The binder covered a mostly helical patch on a response regulatory domain-containing protein from an unclassified Chloroflexota bacterium. The patch combined exposed hydrophobic side chains with polar edges and a stretch of loop backbone.

Target sequence: MIKLMIADDDAKVRSAINLLLDQDRACWQVIAEVRNVNELFLMVEQENPQLLLLDWELPEECCGDKRPPYFCLKDRIHHLREINPNLYIIVLSSKPQVKSEAMEAGANSFVSKGDPPEIFLNALYTICEKPSEYLIGPSKKKSAYGNFAPILL

Starting minibinder: MKVTRESIEELFSRYPWVKEQAEIVMRKRGISFDEFVELLKEVAEALGGFSLMGLLLFLIDRYKKPGEEEPSEEAKEEFARTLDKLLKIAE

The binder's helices 4 and 5 lay over target Ser15, Ala16, Leu19, Leu20, Gln23, Pro117 and Leu121. Binder Gly49 and Phe50 made backbone hydrogen bonds to target Gly114 and Lys113, respectively. All structures and outcomes here were computed, and none was checked by experiment. Every mutation was made in the binder and judged against the best design so far.

## Design 1: Leu55→Tyr

Leu55, in helix 4, rested against target Leu19, Leu20 and Pro117. The tyrosine variant was predicted to bind less strongly. It could not be placed reliably on the target, perhaps because a large ring with a hydroxyl suited this hydrophobic spot poorly.

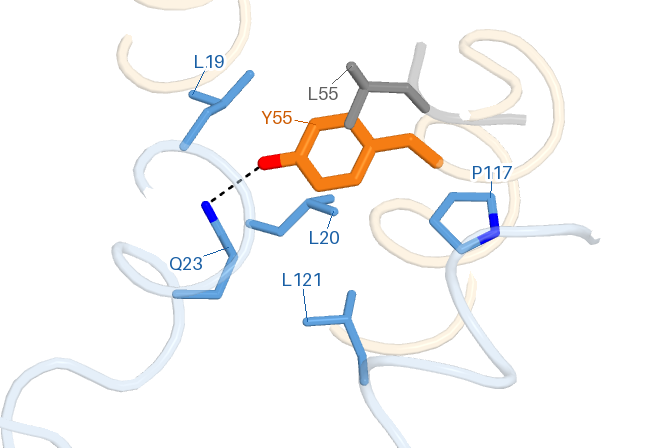
Leu55→Tyr near target Leu19, Leu20 and Pro117, with the old side chain gray, the new one orange and target residues blue. Each close-up shows one of several predicted models, with close polar atoms joined by dashes; the description keeps to bonds found in a majority of the models.

## Design 2: Phe58→Met

Phe58, also in helix 4, contacted target Gln23 and Leu121. Compared with the best design so far, the variant was expected to bind about equally. Methionine kept Leu121 and traded Gln23 for Glu118, suggesting that an aromatic ring was not essential.

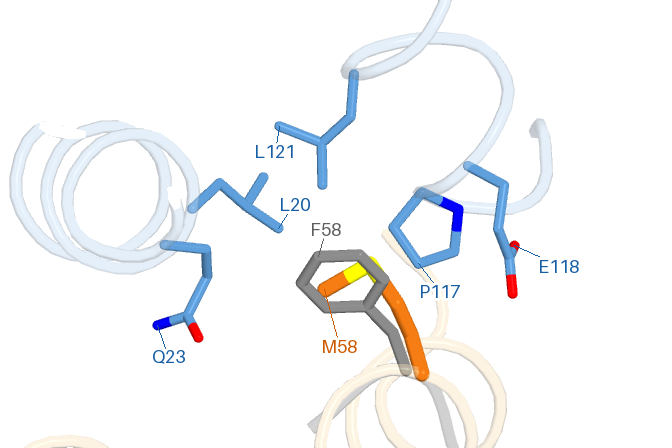
Phe58→Met beside target Gln23, Glu118 and Leu121.

## Design 3: Tyr63→His

Tyr63, in helix 4, hydrogen-bonded to target Gln23. The histidine variant gained predicted affinity and became the best design so far. His63 only grazed Gln23, so the hydrogen bond appeared dispensable, but the contacts did not explain the gain.

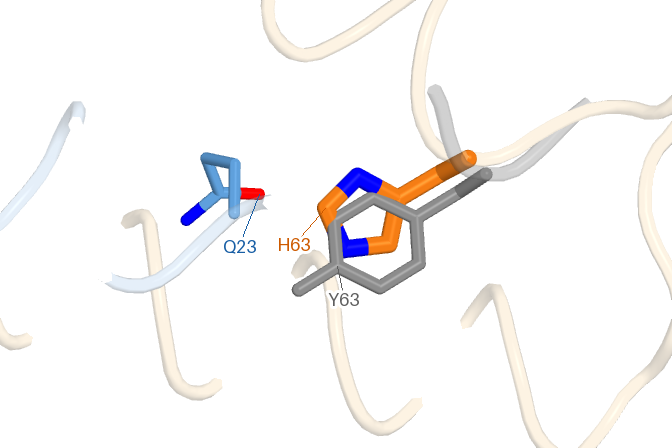
Tyr63→His next to target Gln23.

## Design 4: Leu59→Tyr

Leu59, in helix 4, lay against target Leu19 and Gln23. For predicted binding, tyrosine was harmful. It kept Gln23 but lost Leu19, which binder Lys85 now contacted. Lysine was probably a poor substitute for leucine as cover for that hydrophobic side chain.

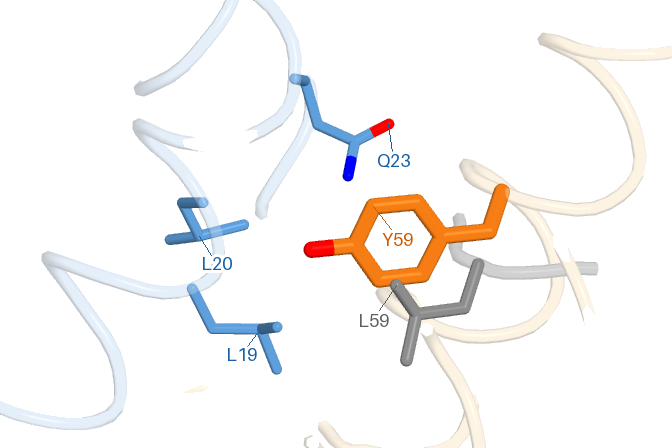
Leu59→Tyr with target Leu19, Leu20 and Gln23.

## Design 5: Ile89→Thr

Ile89, in helix 5, sat against target Lys12, Ser15 and Ala16. If tested, the threonine variant was expected to come out far behind the best design so far. No dependable binding pose emerged. Threonine is branched like isoleucine but smaller and more polar, so it likely supplied too little hydrophobic surface.

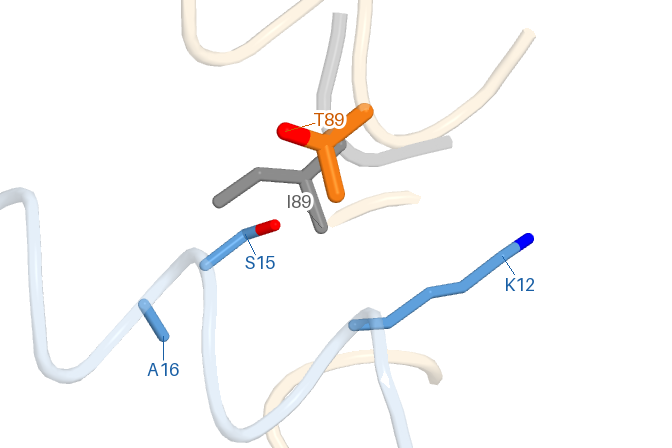
Ile89→Thr, with the variant overlaid on the earlier design's pose, near target Lys12, Ser15 and Ala16.

## Design 6: Phe58→Leu

With His63 in place, Phe58 touched target Leu20, Gln23, Pro117 and Leu121. Introducing leucine left predicted binding about the same, and it was not kept. Leu58 contacted Glu118 and Leu121, while binder Phe50 picked up Leu20, possibly offsetting the lost ring.

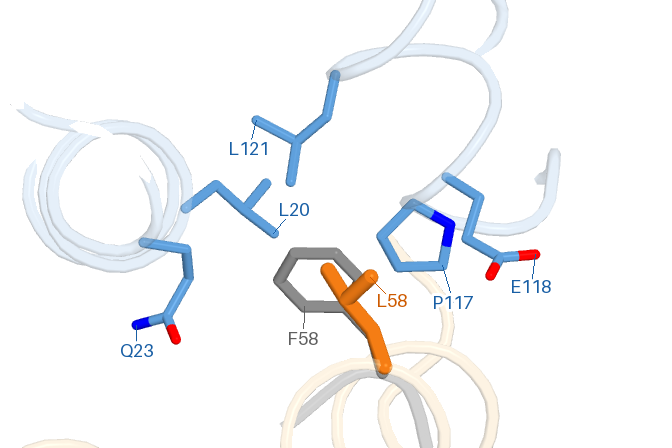
Phe58→Leu among target Leu20, Gln23, Pro117, Glu118 and Leu121.

## Design 7: Ala46→Tyr

Ala46, in helix 3, lay against target Lys12. The tyrosine variant was predicted to bind far less strongly. Its position on the target was uncertain. Where a methyl group already reached the target, there was probably no room for a ring.

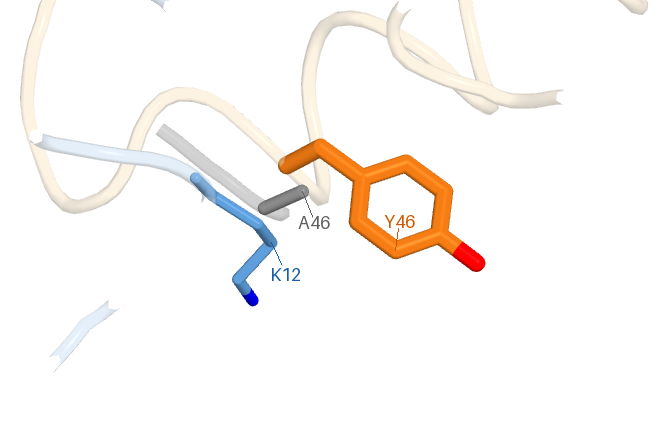
Ala46→Tyr beside target Lys12.

## Design 8: Ile89→Phe

Ile89 still met target Lys12, Ser15 and Ala16. Against the best design so far, the phenylalanine variant was modelled as a much weaker binder. It gave no trustworthy pose. Together with the threonine result, this suggested a need for both hydrophobicity and the right size against the target helix.

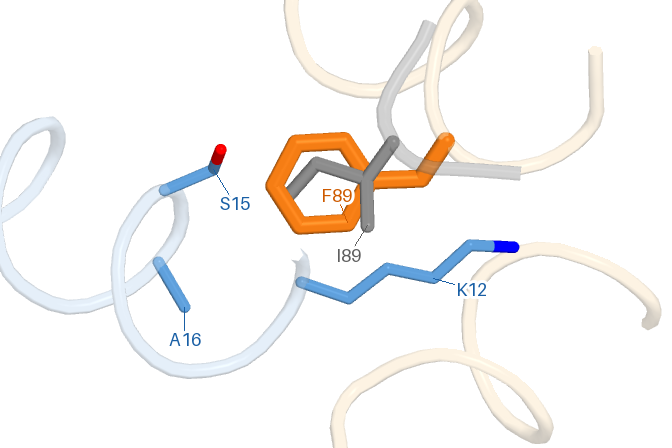
Ile89→Phe facing target Lys12, Ser15 and Ala16.

## Design 9: Arg62→Tyr

Arg62, in helix 4, leaned on target Gln23 and hydrogen-bonded to its backbone. The tyrosine variant lost predicted affinity. It could not be docked with confidence, and a rigid ring may have fitted this polar edge less well than a flexible chain.

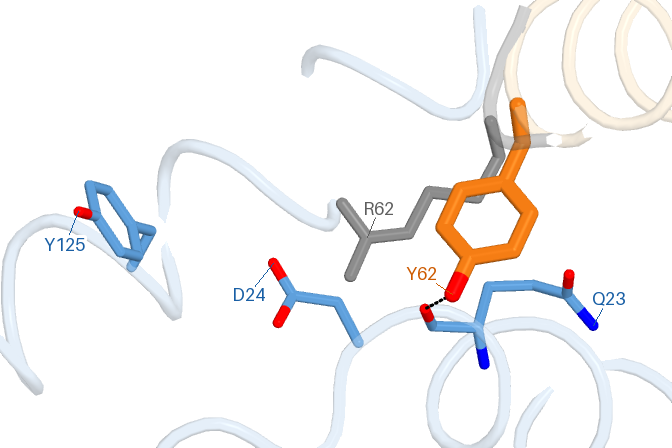
Arg62→Tyr near target Gln23, Asp24 and Tyr125.

## Design 10: Leu55→Ile

Leu55 at this stage touched target Leu19 and Leu20. For predicted binding, isoleucine was beneficial, and it joined His63 in the best design so far. Ile55 contacted Leu20 and Pro117. Given the tyrosine result, the site seemed to favor a compact aliphatic side chain, with isoleucine's branching perhaps fitting better.

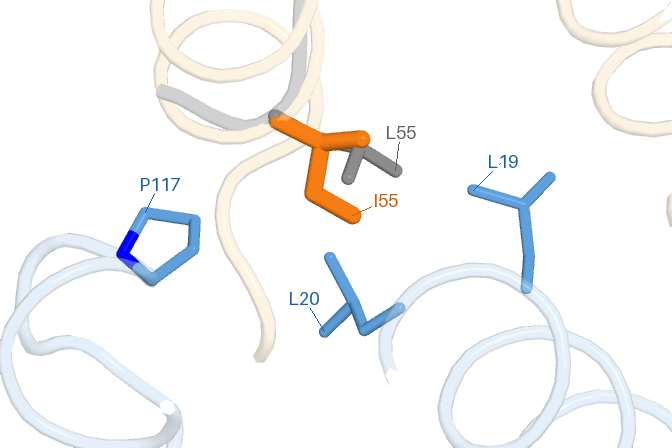
Leu55→Ile with target Leu19, Leu20 and Pro117.

## Design 11: Arg62→Met

Arg62 still hydrogen-bonded to the backbone of target Gln23. The methionine variant was expected to finish level with the best design so far, so arginine stayed. Met62 only brushed Gln23, and binder Phe50 gained contact with target Val13. A flexible neutral chain apparently sufficed, even without the hydrogen bond.

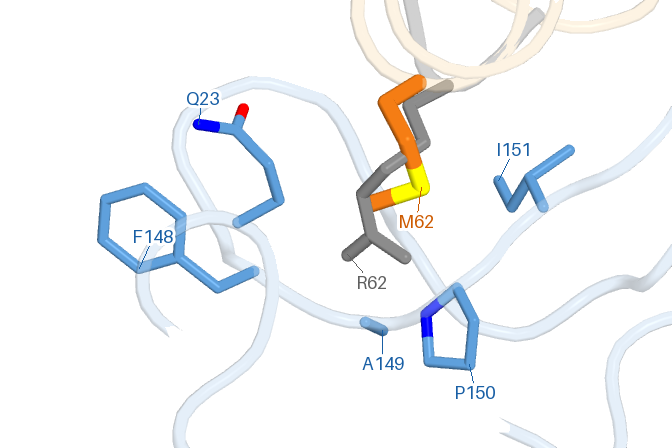
Arg62→Met, with the old binder overlaid on the new pose, near target Gln23 and Phe148 through Ile151.

## Design 12: Leu47→Phe

Leu47, in helix 3, made only glancing contact with target Val13 and Ala16. Introducing phenylalanine sharply lowered predicted binding. Phe47 pressed against Ala16, while binder Ile89 lost its contact with that residue. The ring may have crowded out a more useful interaction.

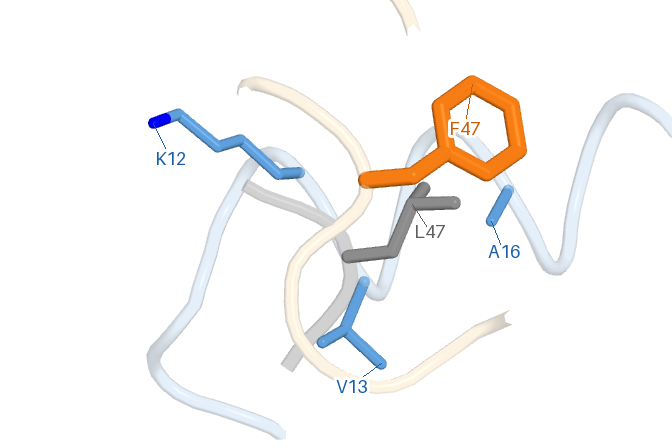
Leu47→Phe near target Lys12, Val13 and Ala16.

## Design 13: Phe58→Leu

In the design carrying Ile55 and His63, Phe58 touched target Leu20, Gln23, Pro117, Glu118 and Leu121. The leucine variant was predicted to bind more strongly and became the best design so far. Leu58 kept Pro117, Glu118 and Leu121. This mutation had been neutral alongside Leu55, so its benefit may have depended on Ile55, one helical turn away.

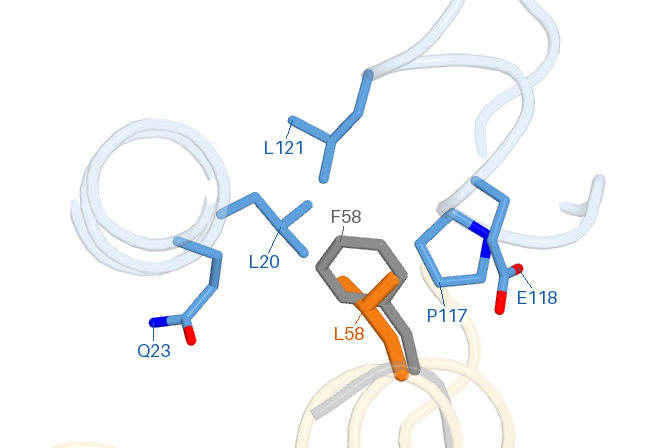
Phe58→Leu with target Leu20, Gln23, Pro117, Glu118 and Leu121.

## Design 14: Arg62→Glu

Arg62 now formed a salt bridge with target Asp24. Next to the best design so far, the glutamate variant was computed to bind much more weakly. Glu62 scarcely reached Gln23, and the salt bridge was gone. Elsewhere, binder Gly49 gained a backbone hydrogen bond to target Gly114, and binder Ile55 met target Pro117. Since neutral methionine had been tolerated earlier, repulsion from Asp24 was a likely cause.

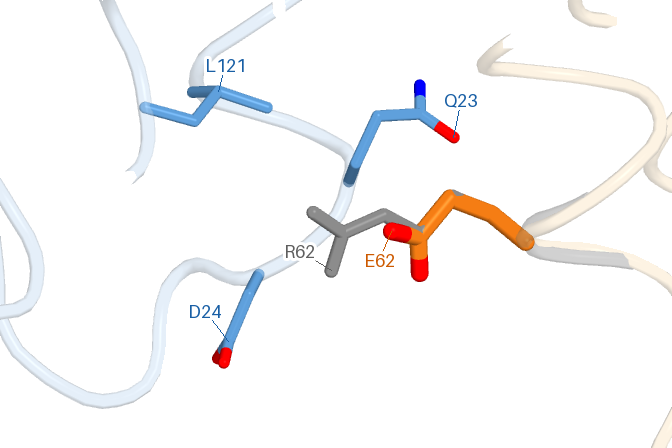
Arg62→Glu near target Gln23, Asp24 and Leu121.

## Design 15: Leu47→Phe

With Leu58 in place, Leu47 still only skimmed target Val13 and Ala16. The phenylalanine variant lost a great deal of predicted affinity. Phe47 again met Ala16, and binder Ala90 lost its backbone hydrogen bond to target Lys12. Binder Phe50 gained a backbone bond to target Lys113, and binder Ile55 reached target Pro117. In both backgrounds, the ring seemed to disturb helix 5's hold on the target.

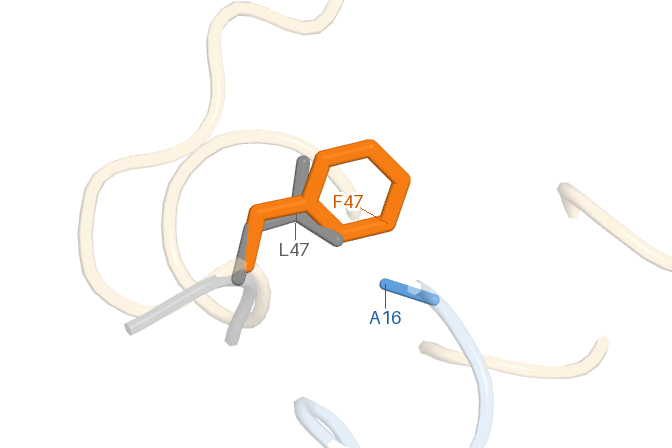
Leu47→Phe beside target Ala16.

## Design 16: Gly48→Leu

Gly48, in a loop, lightly touched target Val13, Ser94 and Lys113. For predicted binding, leucine was very harmful. Leu48 contacted target Asp10 and Val13, and the same Phe50 and Ile55 contacts appeared as in the previous design. These additions did not explain the loss. The loop may have needed glycine's backbone freedom, or the leucine may have shielded Asp10 from water.

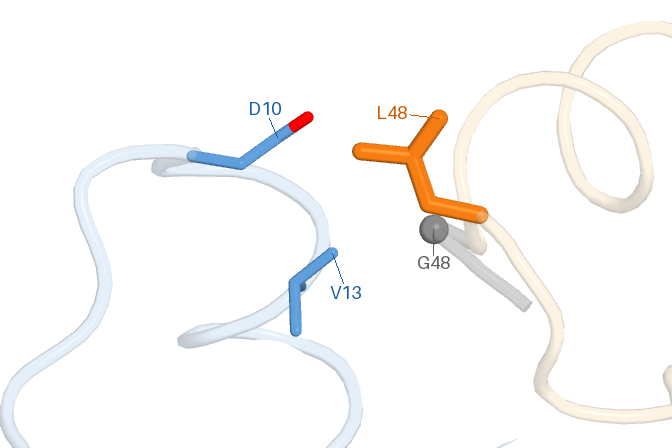
Gly48→Leu with target Asp10 and Val13.

## The overall best design

The best design carried Leu55→Ile, Phe58→Leu and Tyr63→His. It had a confidently modelled interface and was predicted to bind far better than the starting design.

Final sequence: MKVTRESIEELFSRYPWVKEQAEIVMRKRGISFDEFVELLKEVAEALGGFSLMGILLLLIDRHKKPGEEEPSEEAKEEFARTLDKLLKIAE

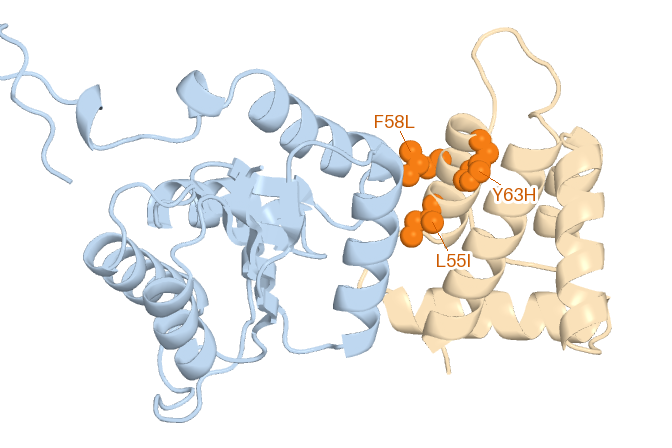
The final complex, with the target pale blue, the binder pale orange and the side chains changed from the start as orange spheres.

## What this target wanted from a binder

The predictions favored medium-sized aliphatic side chains across the interface. These were binder Ile89 against target Lys12, Ser15 and Ala16, Leu58 over target Pro117, Glu118 and Leu121, and Leu59 beside target Gln23. Isoleucine was preferred at binder position 55, although it was not among the main contacts in the final model.

Binder Phe50 covered target Val13, Ile17, Leu20 and Lys113, binder Thr82 and Leu86 covered target Leu19, and the backbone of binder Ala90 hydrogen-bonded to target Lys12. None of these positions was varied, so their preferences remained unknown.

At the polar edge, the predictions favored a flexible, nonacidic residue at binder position 62, where arginine paired with target Asp24, and histidine over tyrosine at 63. They also favored keeping binder Ala46 and Gly48 small. The changes to avoid were large aromatic rings at binder positions 46, 47, 55, 59, 62 and 89, a small polar residue at 89, and a negative charge facing target Asp24.